Tuning a Minibinder Against YdeE

A phenylalanine sits in a loop of our target, offering its aromatic ring amid acidic and polar neighbours. The target is YdeE from Paenibacillus, a predicted transcriptional regulator with an AraC-type DNA-binding domain, and our sequence may cover only part of it. Every structure and binding effect here is a computed best guess, with nothing measured.

The target sequence: MNHVKPMVYEAKTLYGISLKHSLKEDQTEHLVDAMKAYVKQYAEPNYLIQIYISDDFTENTDFITFVGSDQSGHSDLNVLNIPKGEYLVFEHLGDESEIDLTHAEIQQYLKSQPITVTSNFDFEKWEPSTGKIFVFIPLDTAVIEAPDTIDKVQLLDIP

The starting 74-residue minibinder: MEEALRRFIEIHSAYVDPGIAEYYKEHFRNGTMSPRNLINLRRSIRANKKYTEEEKEEMLAFLTAYVEAAAAAR

This is the structural model for those sequences.
Amino acid sequence: MNHVKPMVYEAKTLYGISLKHSLKEDQTEHLVDAMKAYVKQYAEPNYLIQIYISDDFTENTDFITFVGSDQSGHSDLNVLNIPKGEYLVFEHLGDESEIDLTHAEIQQYLKSQPITVTSNFDFEKWEPSTGKIFVFIPLDTAVIEAPDTIDKVQLLDIP
Amino acid sequence: MEEALRRFIEIHSAYVDPGIAEYYKEHFRNGTMSPRNLINLRRSIRANKKYTEEEKEEMLAFLTAYVEAAAAAR
């Protein structure tokens, strides 16, 4: 089991970009890397937020990924606010390509506890100084409103 | 679907701890895999260099079929 620690996380303003995805139409295996590269022009990307539009398997299984930085903003970056609240924090062991293993352990942990997740998001914090990744699961009922998204074609410029 | 699931489990279980493999097997077989876990699983499969390109192709095809079947059951 990864290290599990509940904590109160103070509200945090992030500056980055958002992209809308679908479970049916994910053509974009390198989109997170492209989003990181875009943000890195302005600040070190150190957060990834996933915002879930639906928690069931409908024809439109859309979700939004935001990649951003807690450094000062820029007019080309959108603002996203992580609400203050209580979170479970899981340390991910391994690199980013294995992040699903931590999410699976989170689901096993949540099933073993009297915990029901009612929020519409979770996020990862990437610590550049240590190389560590932390996954945050909200314990409160918290909602992040869908941010403005960029066009996948503009990001990748695929002919 | 049964053959694609069998193949997915075969590939996946060679790369992950048995407890994790059994978690995914149980939820795929019972139709209880959450969309949130599937999103993260797909992202990881695409990024993971340990899988061969053929293995990635087979696993991703299964996930697409699973999403389509789950959506149709709703």

That phenylalanine is Phe57. The binder's third helix runs from it, past the target's Leu23 and Tyr52, to the target's Asp100. The first two helices meet the target helix bearing Asp100, and the fourth lies against Phe57 and Leu23. Mutations are always in the binder, and each mutant is built on the current lead, initially the starting design.

Is predicted binding stronger or weaker with Pro35 to Tyr and Arg36 to Ser? Weaker. In the third helix, Tyr35 trades proline's contacts with target residues 55 to 57 for Leu23, Tyr52 and backbone hydrogen bonds to Thr61 and Asp62. Ser36 still touches the target's Tyr52, but loses arginine's salt bridge to Asp55 and hydrogen bond to the Ser119 backbone. Either change could be responsible.

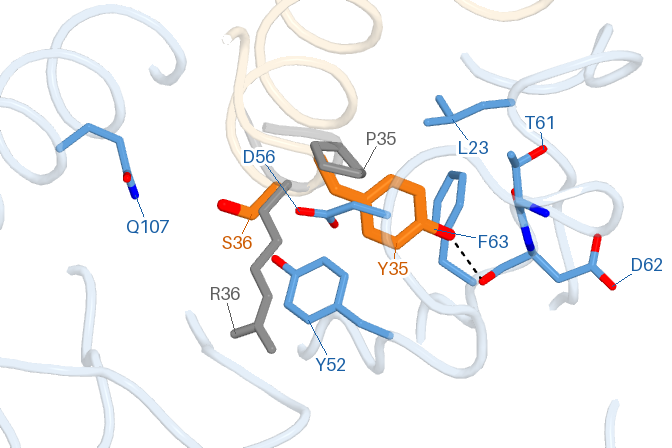
Pro35 to Tyr and Arg36 to Ser near target Tyr52 and Thr61, with old side chains gray, new ones orange and target residues blue. These views use one predicted model apiece and draw its polar contacts as dashes; a bond that most other predictions lack is treated as absent in the text.

Do Ser44 to Leu and Arg46 to Tyr increase or decrease modelled binding? They decrease it greatly, and no reliable complex emerges. Ser44 had hydrogen-bonded to the target's Asp100 and nearby backbone, while Arg46 paired with the target's Asp26. Leucine is bulkier and has no hydroxyl, and tyrosine lacks the charge, so both plausibly suit this acidic surface poorly.

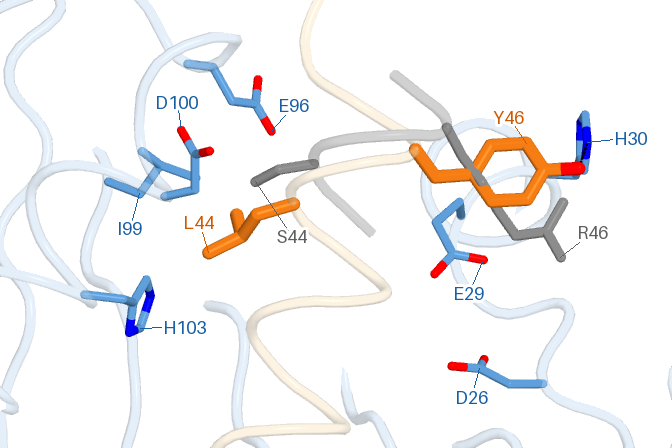
Ser44 to Leu and Arg46 to Tyr, with target Asp26, Glu29 and Asp100.

Would you call Pro35 to Ser with Arg36 to Gly beneficial, detrimental or neutral? Detrimental, by prediction. Ser35 keeps only the target's Phe57, Gly36 merely grazes Tyr52, and the binder's Asn40 loses its hydrogen bond to target Gln50. Glycine may also loosen the helix.

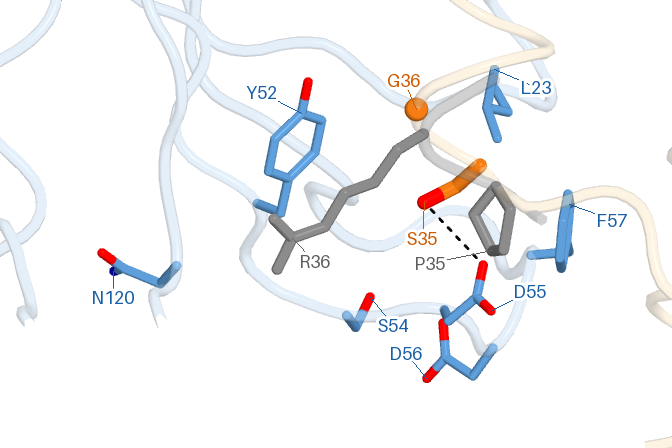
Pro35 to Ser and Arg36 to Gly, with target Tyr52, Asp55 and Phe57.

Where does a mutant with Arg36 to Met, Arg43 to Leu and Tyr66 to His rank against the current lead? Far below it in predicted binding, with no dependable placement on the target. Uncharged replacements cannot keep the arginines' salt bridges to target Asp55 and Glu124, and the fourth-helix ring that met Phe57 becomes smaller and more polar. We cannot divide the blame.

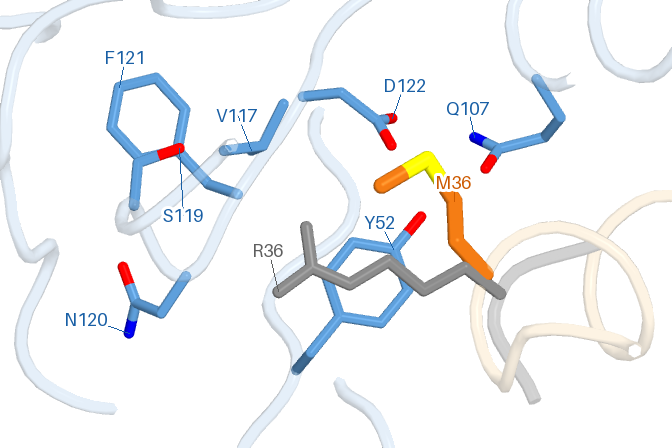
Arg36 to Met, with target Tyr52, Ser119 and Asp122.

What is the expected effect of Gly19 to Leu with Arg36 to Ser? Negative. Gly19, in the second helix, only brushed the target's Gln108, and leucine finds no lasting partner. Ser36 again gives up arginine's polar links, and Asn40 lets go of target Gln50. Both Ser36 mutants fall behind, which casts suspicion on the serine.

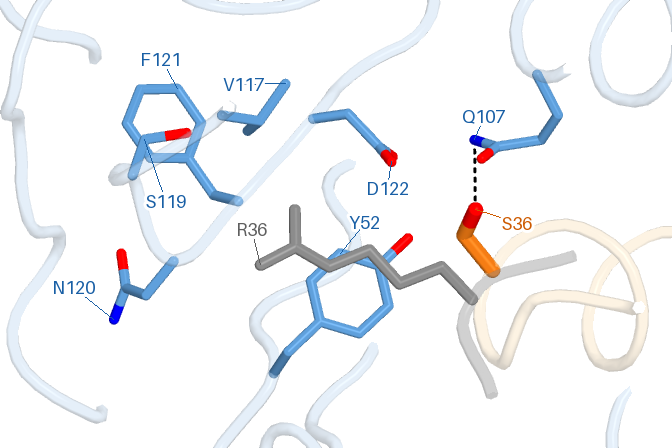
Arg36 to Ser, with target Tyr52, Ser119 and Asp122.

Do Pro35 to Val, Arg36 to Gln and Tyr51 to Phe affect predicted binding? They don't appear to, and the current lead stays. Val35 holds the target's Phe57, Gln36 rests against Tyr52, and loop position 51 has no regular contact either way. Arg36's salt bridge is therefore dispensable in this combination. The binder's Arg43 gains one to target Glu96, but it also did so in weaker mutants.

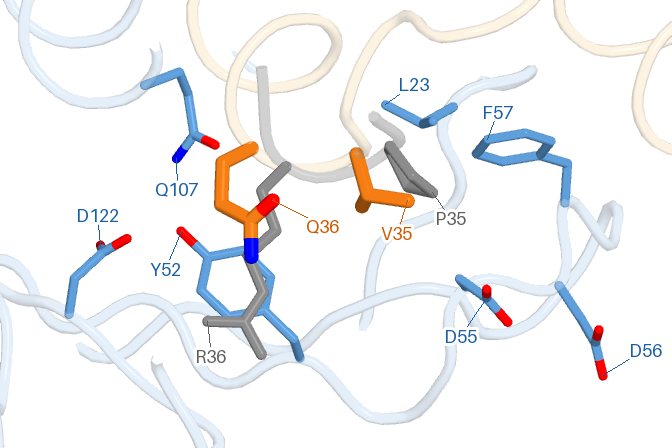
Pro35 to Val and Arg36 to Gln, with target Tyr52, Asp55 and Phe57.

Stronger or weaker, then, for Tyr24 to Phe with Arg43 to Leu? Weaker, as modelled. In the second helix, Phe24 still meets the target's Ala104, but without a hydroxyl it cannot hydrogen-bond to Asp100. Leu43 touches target Thr28 in place of Leu48 and the Glu124 salt bridge. Both changes remove polar partners of acidic residues, a likely cost.

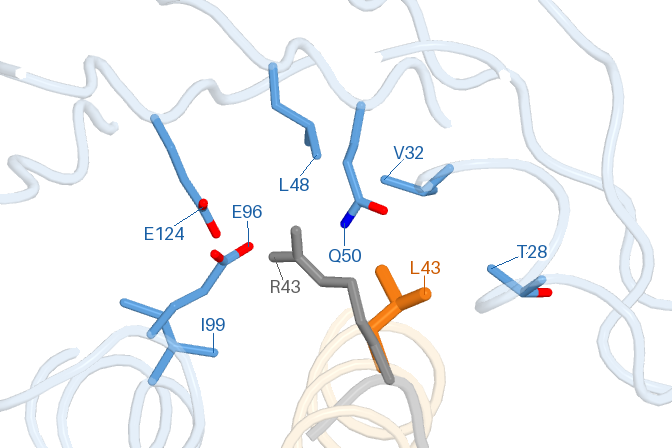
Arg43 to Leu, with target Thr28, Leu48 and Glu124.

How would you classify the effect of His12 to Tyr, Ala47 to Leu and Lys49 to Pro? Predicted binding increases, and this mutant becomes the current lead. From the first helix, Tyr12 hydrogen-bonds to the target's Asp100, where histidine had no settled contact. Leu47 adds target Glu96 to alanine's contact with Ser97, which Pro49 only skims. The binder's Arg43 and Ser44 also engage Glu96. This end of the site seems better secured, though no single mutation can claim the gain.

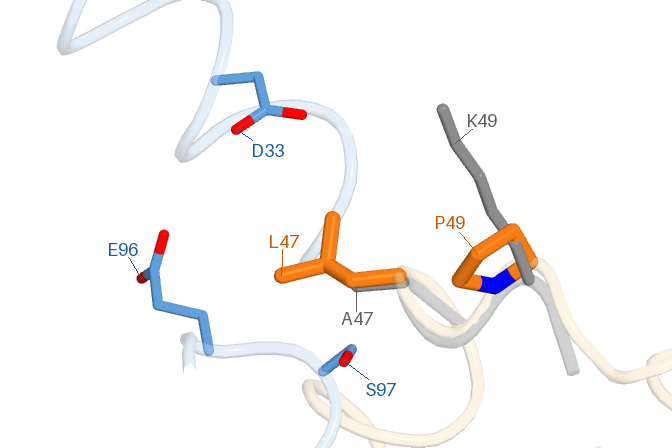
Ala47 to Leu and Lys49 to Pro, with target Glu96 and Ser97.

Which label fits Pro35 to Met, Arg36 to Phe and Thr64 to Gln? Strongly detrimental, in the prediction. Met35 leaves the target's Phe57 loop for Leu23. Phe36 meets target Tyr52, His103 and Asp122 without arginine's polar bonds, while Gln64 hydrogen-bonds to the Lys24 backbone. Further away, the binder's Tyr24 loses its bond to the Asp100 side chain, suggesting that the whole binder sits differently.

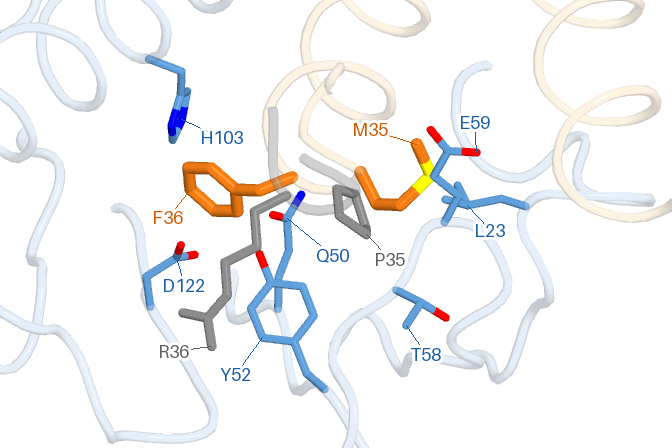
Arg36 to Phe and Pro35 to Met, with target Leu23, Tyr52 and His103.

Do Tyr12 to Gly, Pro35 to Lys and Arg36 to Leu put us above or below the current lead? Far below, by computed binding. Gly12 surrenders the hydrogen bond to target Asp100. Lys35 reaches the target's Tyr52, Phe57 and Ser54 backbone, but Leu36 swaps all of arginine's partners for His103. Losing polar bonds at both ends of the site may outweigh the new contacts.

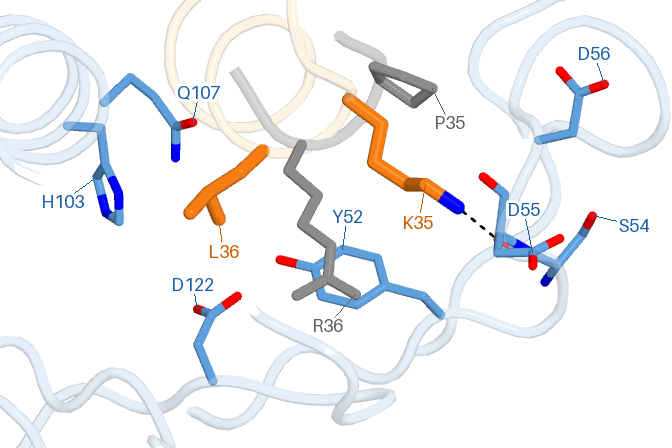
Arg36 to Leu and Pro35 to Lys, with target Tyr52, Ser54 and His103.

Is the predicted effect of Leu41 to Gln with Arg43 to Pro positive or negative? Very negative. Gln41 hardly reaches the target's Asp100, against which leucine rested. Pro43 keeps contact with target Glu29 but forfeits the salt bridges to Glu96 and Glu124, and proline in mid-helix probably distorts the backbone. The binder's Tyr24 also loses its bonds to Asp100.

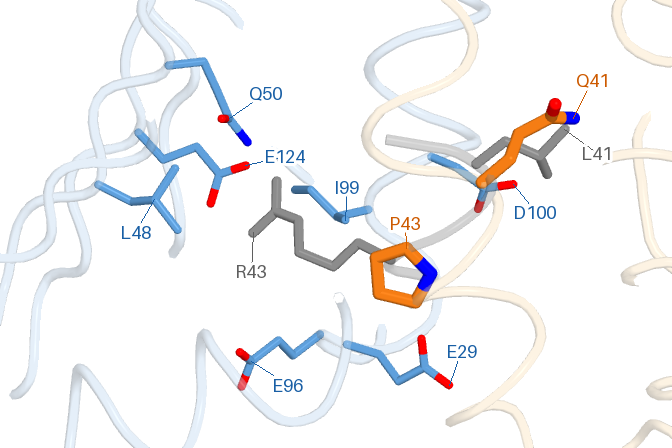
Arg43 to Pro and Leu41 to Gln, with target Glu96, Asp100 and Glu124.

Does Arg36 to Gln with Val67 to Met change how the binder holds the target? It seems to: modelled binding weakens sharply. Gln36 keeps only the target's Tyr52, while Met67, in the fourth helix, adds Lys24 to valine's Leu23 and Phe57. The binder's Leu38 comes off Leu23, and its Tyr24 loses a bond to Asp100. Since Gln36 was tolerated earlier, crowding by methionine is a reasonable suspect, though the background differs.

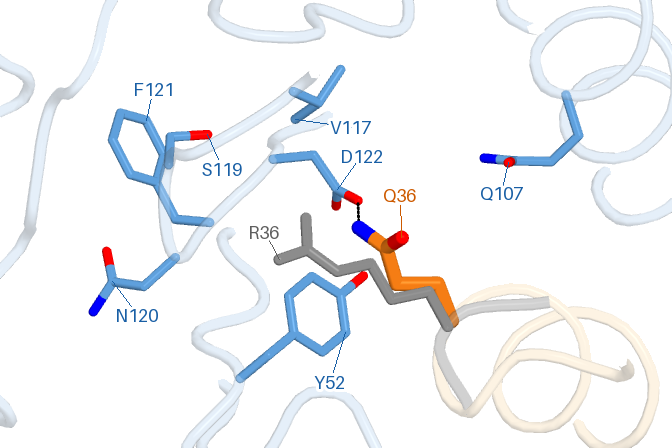
Arg36 to Gln, with target Tyr52, Ser119 and Asp122.

Which word suits predicted binding after Lys50 to His and Ala71 to Arg, stronger or weaker? Weaker. His50 drops the binder loop's salt bridge to target Glu98. Arg71, late in the fourth helix, lies along target residues 57 to 59 and hydrogen-bonds to the Thr58 backbone, but brings its positive charge near the target's Lys24. Lost attraction and added repulsion could both contribute.

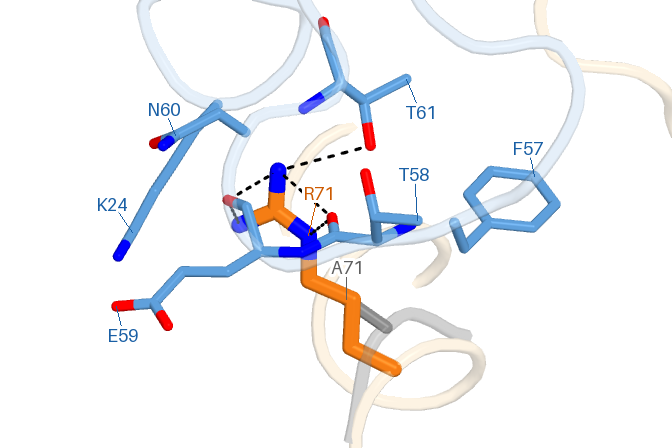
Ala71 to Arg, with target Lys24, Phe57 and Thr58.

Is binding increased, decreased or unchanged by Val16 to Ile, Arg46 to Ile and Tyr66 to Pro? Decreased, we predict. Ile16 meets the target's Leu101 just as valine did. Ile46 exchanges target Glu29 and a bond to the Asp26 backbone for a contact with His30. Pro66 abandons Phe57 and may bend the fourth helix, which would fit the binder's Val67 slipping off target Leu23.

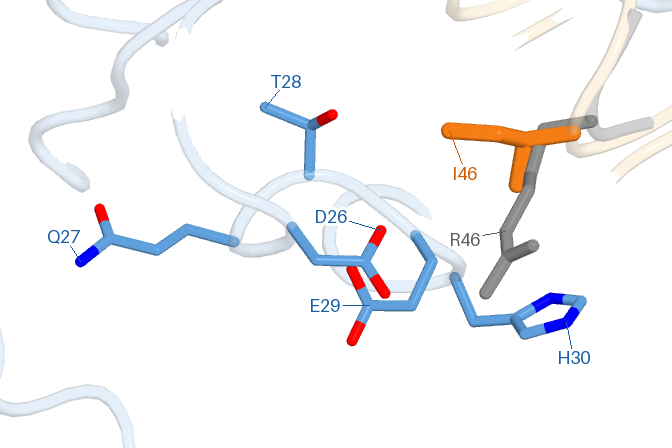
Arg46 to Ile, with target Asp26, Glu29 and His30.

Beneficial, detrimental or neutral: what about Asn37 to Ser with Arg74 to Ile? The prediction is detrimental. Position 37 is marginal to the interface with either side chain. The terminal Arg74, however, had a salt bridge to the target's Asp56 and a hydrogen bond to the Phe57 backbone, whereas isoleucine simply leans on Thr58. That loss is the likelier cause.

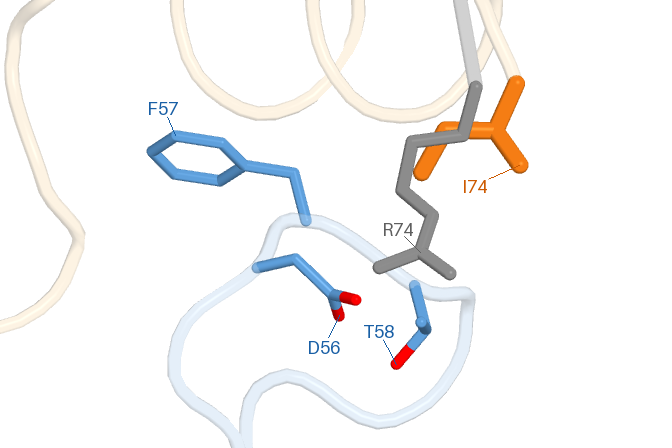
Arg74 to Ile, with target Asp56, Phe57 and Thr58.

How does Ile39 to Ala with Tyr66 to Phe rank beside the current lead? Far below it in expected binding. Ile39, in the third helix, sat among the target's Leu23, Tyr52 and Phe63, and alanine reaches only Phe63. Phe66 preserves the contact with Phe57, so a gap in the hydrophobic patch is the more natural explanation. The binder's Tyr24 again loses a bond to Asp100.

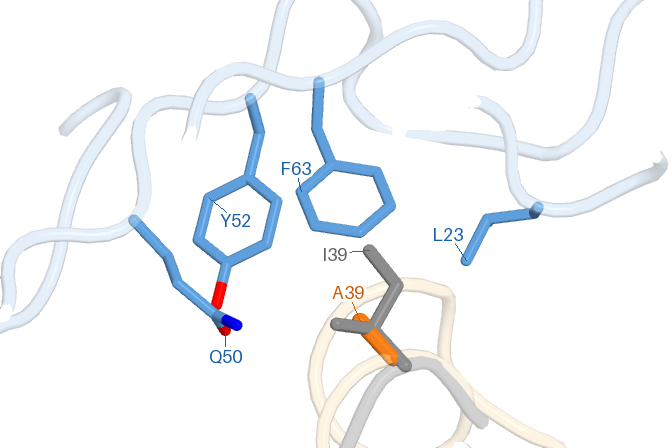
Ile39 to Ala, with target Leu23, Tyr52 and Phe63.

What verdict describes the modelled effect of Met33 to Ala with Arg42 to Lys? Negative. Loop position 33 scarcely meets the target's Phe57 before or after. Lys42 retains backbone hydrogen bonds to target Leu23 and Glu25, but loses the Glu29 salt bridge and the snug fit against Leu23. The binder's Tyr24 also releases Asp100. Arginine's broad tip may matter here as well as its charge.

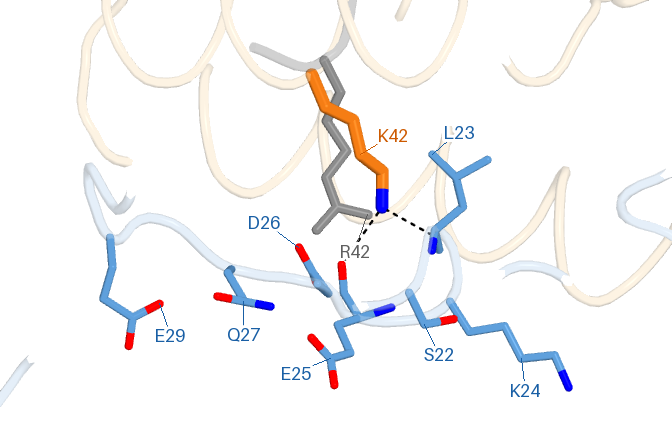
Arg42 to Lys, with target Leu23, Glu25 and Glu29.

Do Pro35 to Tyr and Ala71 to Ile make any difference? They seem to: predicted binding improves, and both pass into the current lead. Tyr35 keeps proline's contacts with target residues 55 to 57, adds Leu23 and Tyr52, and hydrogen-bonds to the Thr61 and Asp62 backbone. Ile71 settles against target Lys24 and the loop that alanine only brushed, without bringing a positive charge. Unlike in the earlier Tyr35 mutant, Arg36 is present, and it gains a salt bridge to target Asp122. Other positions differ too, so the credit remains shared.

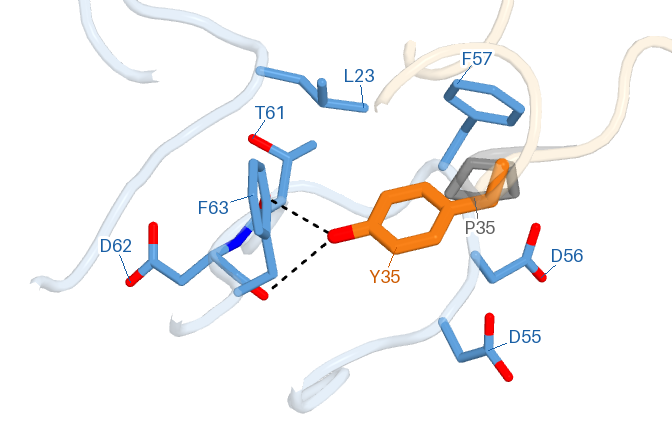
Pro35 to Tyr, with target Leu23, Phe57, Thr61 and Asp62.

And is binding stronger or weaker after Tyr35 to Met and Thr64 to Ser? Stronger, by prediction, so this mutant takes over as the current lead. Met35 gives up tyrosine's hydrogen bonds and nestles among the target's Leu23, Phe57, Thr61 and Phe63. Neither residue at 64 holds a contact, and Ile71 loses target Phe57 and Glu59. A flexible hydrophobic chain may suit this pocket, but the earlier Met35 mutant, which carried Phe36 and Gln64, fared poorly, so context probably matters.

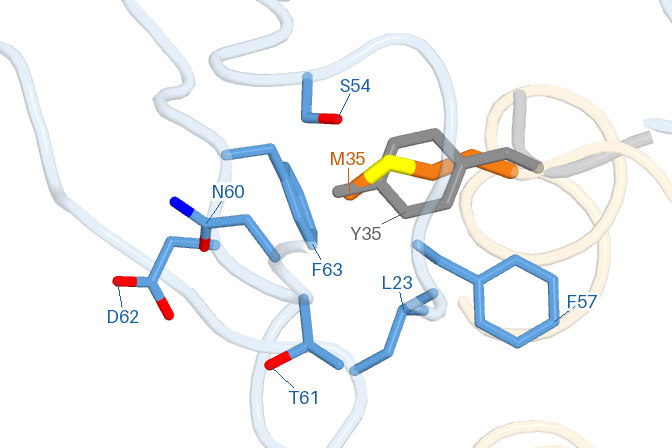
Tyr35 to Met, with target Leu23, Phe57, Thr61 and Phe63.

That mutant is the best overall, with a confidently modelled interface and far better predicted binding than the start. It carries Tyr12, Met35, Leu47, Pro49, Ser64 and Ile71.

The final sequence: MEEALRRFIEIYSAYVDPGIAEYYKEHFRNGTMSMRNLINLRRSIRLNPKYTEEEKEEMLAFLSAYVEAAIAAR

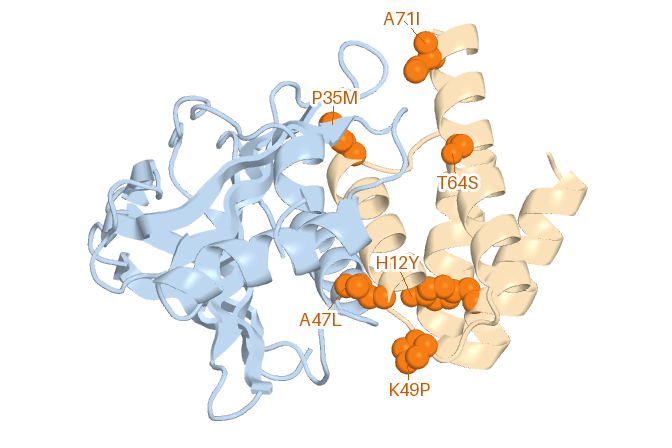
The final complex, with the target pale blue, the binder pale orange and side chains that differ from the start as orange spheres.

So what does this target want? The predictions favor hydrophobic cover for its Leu23, Tyr52, Phe57 and Phe63, supplied by the binder's Met35, Leu38, Ile39, Tyr66 and Val67. They favor hydroxyls around the target's Asp100, from Tyr12, Tyr24 and Ser44, with the binder's Asn40 bonding to target Gln50 and His103 and its Leu47 resting against Glu96 and Ser97. Around this acidic site they favor long, positive side chains: arginine at binder positions 36, 42, 43, 46 and 74, and lysine at 50, although glutamine at 36 was tolerated once.

They argue against shrinking Ile39, adding bulk at 44 or 67, putting proline at 43 or 66, placing positive charge beside the target's Lys24, and disturbing the bond from the binder's Tyr24 to Asp100. Because the mutations always came in groups, each of these preferences remains an inference.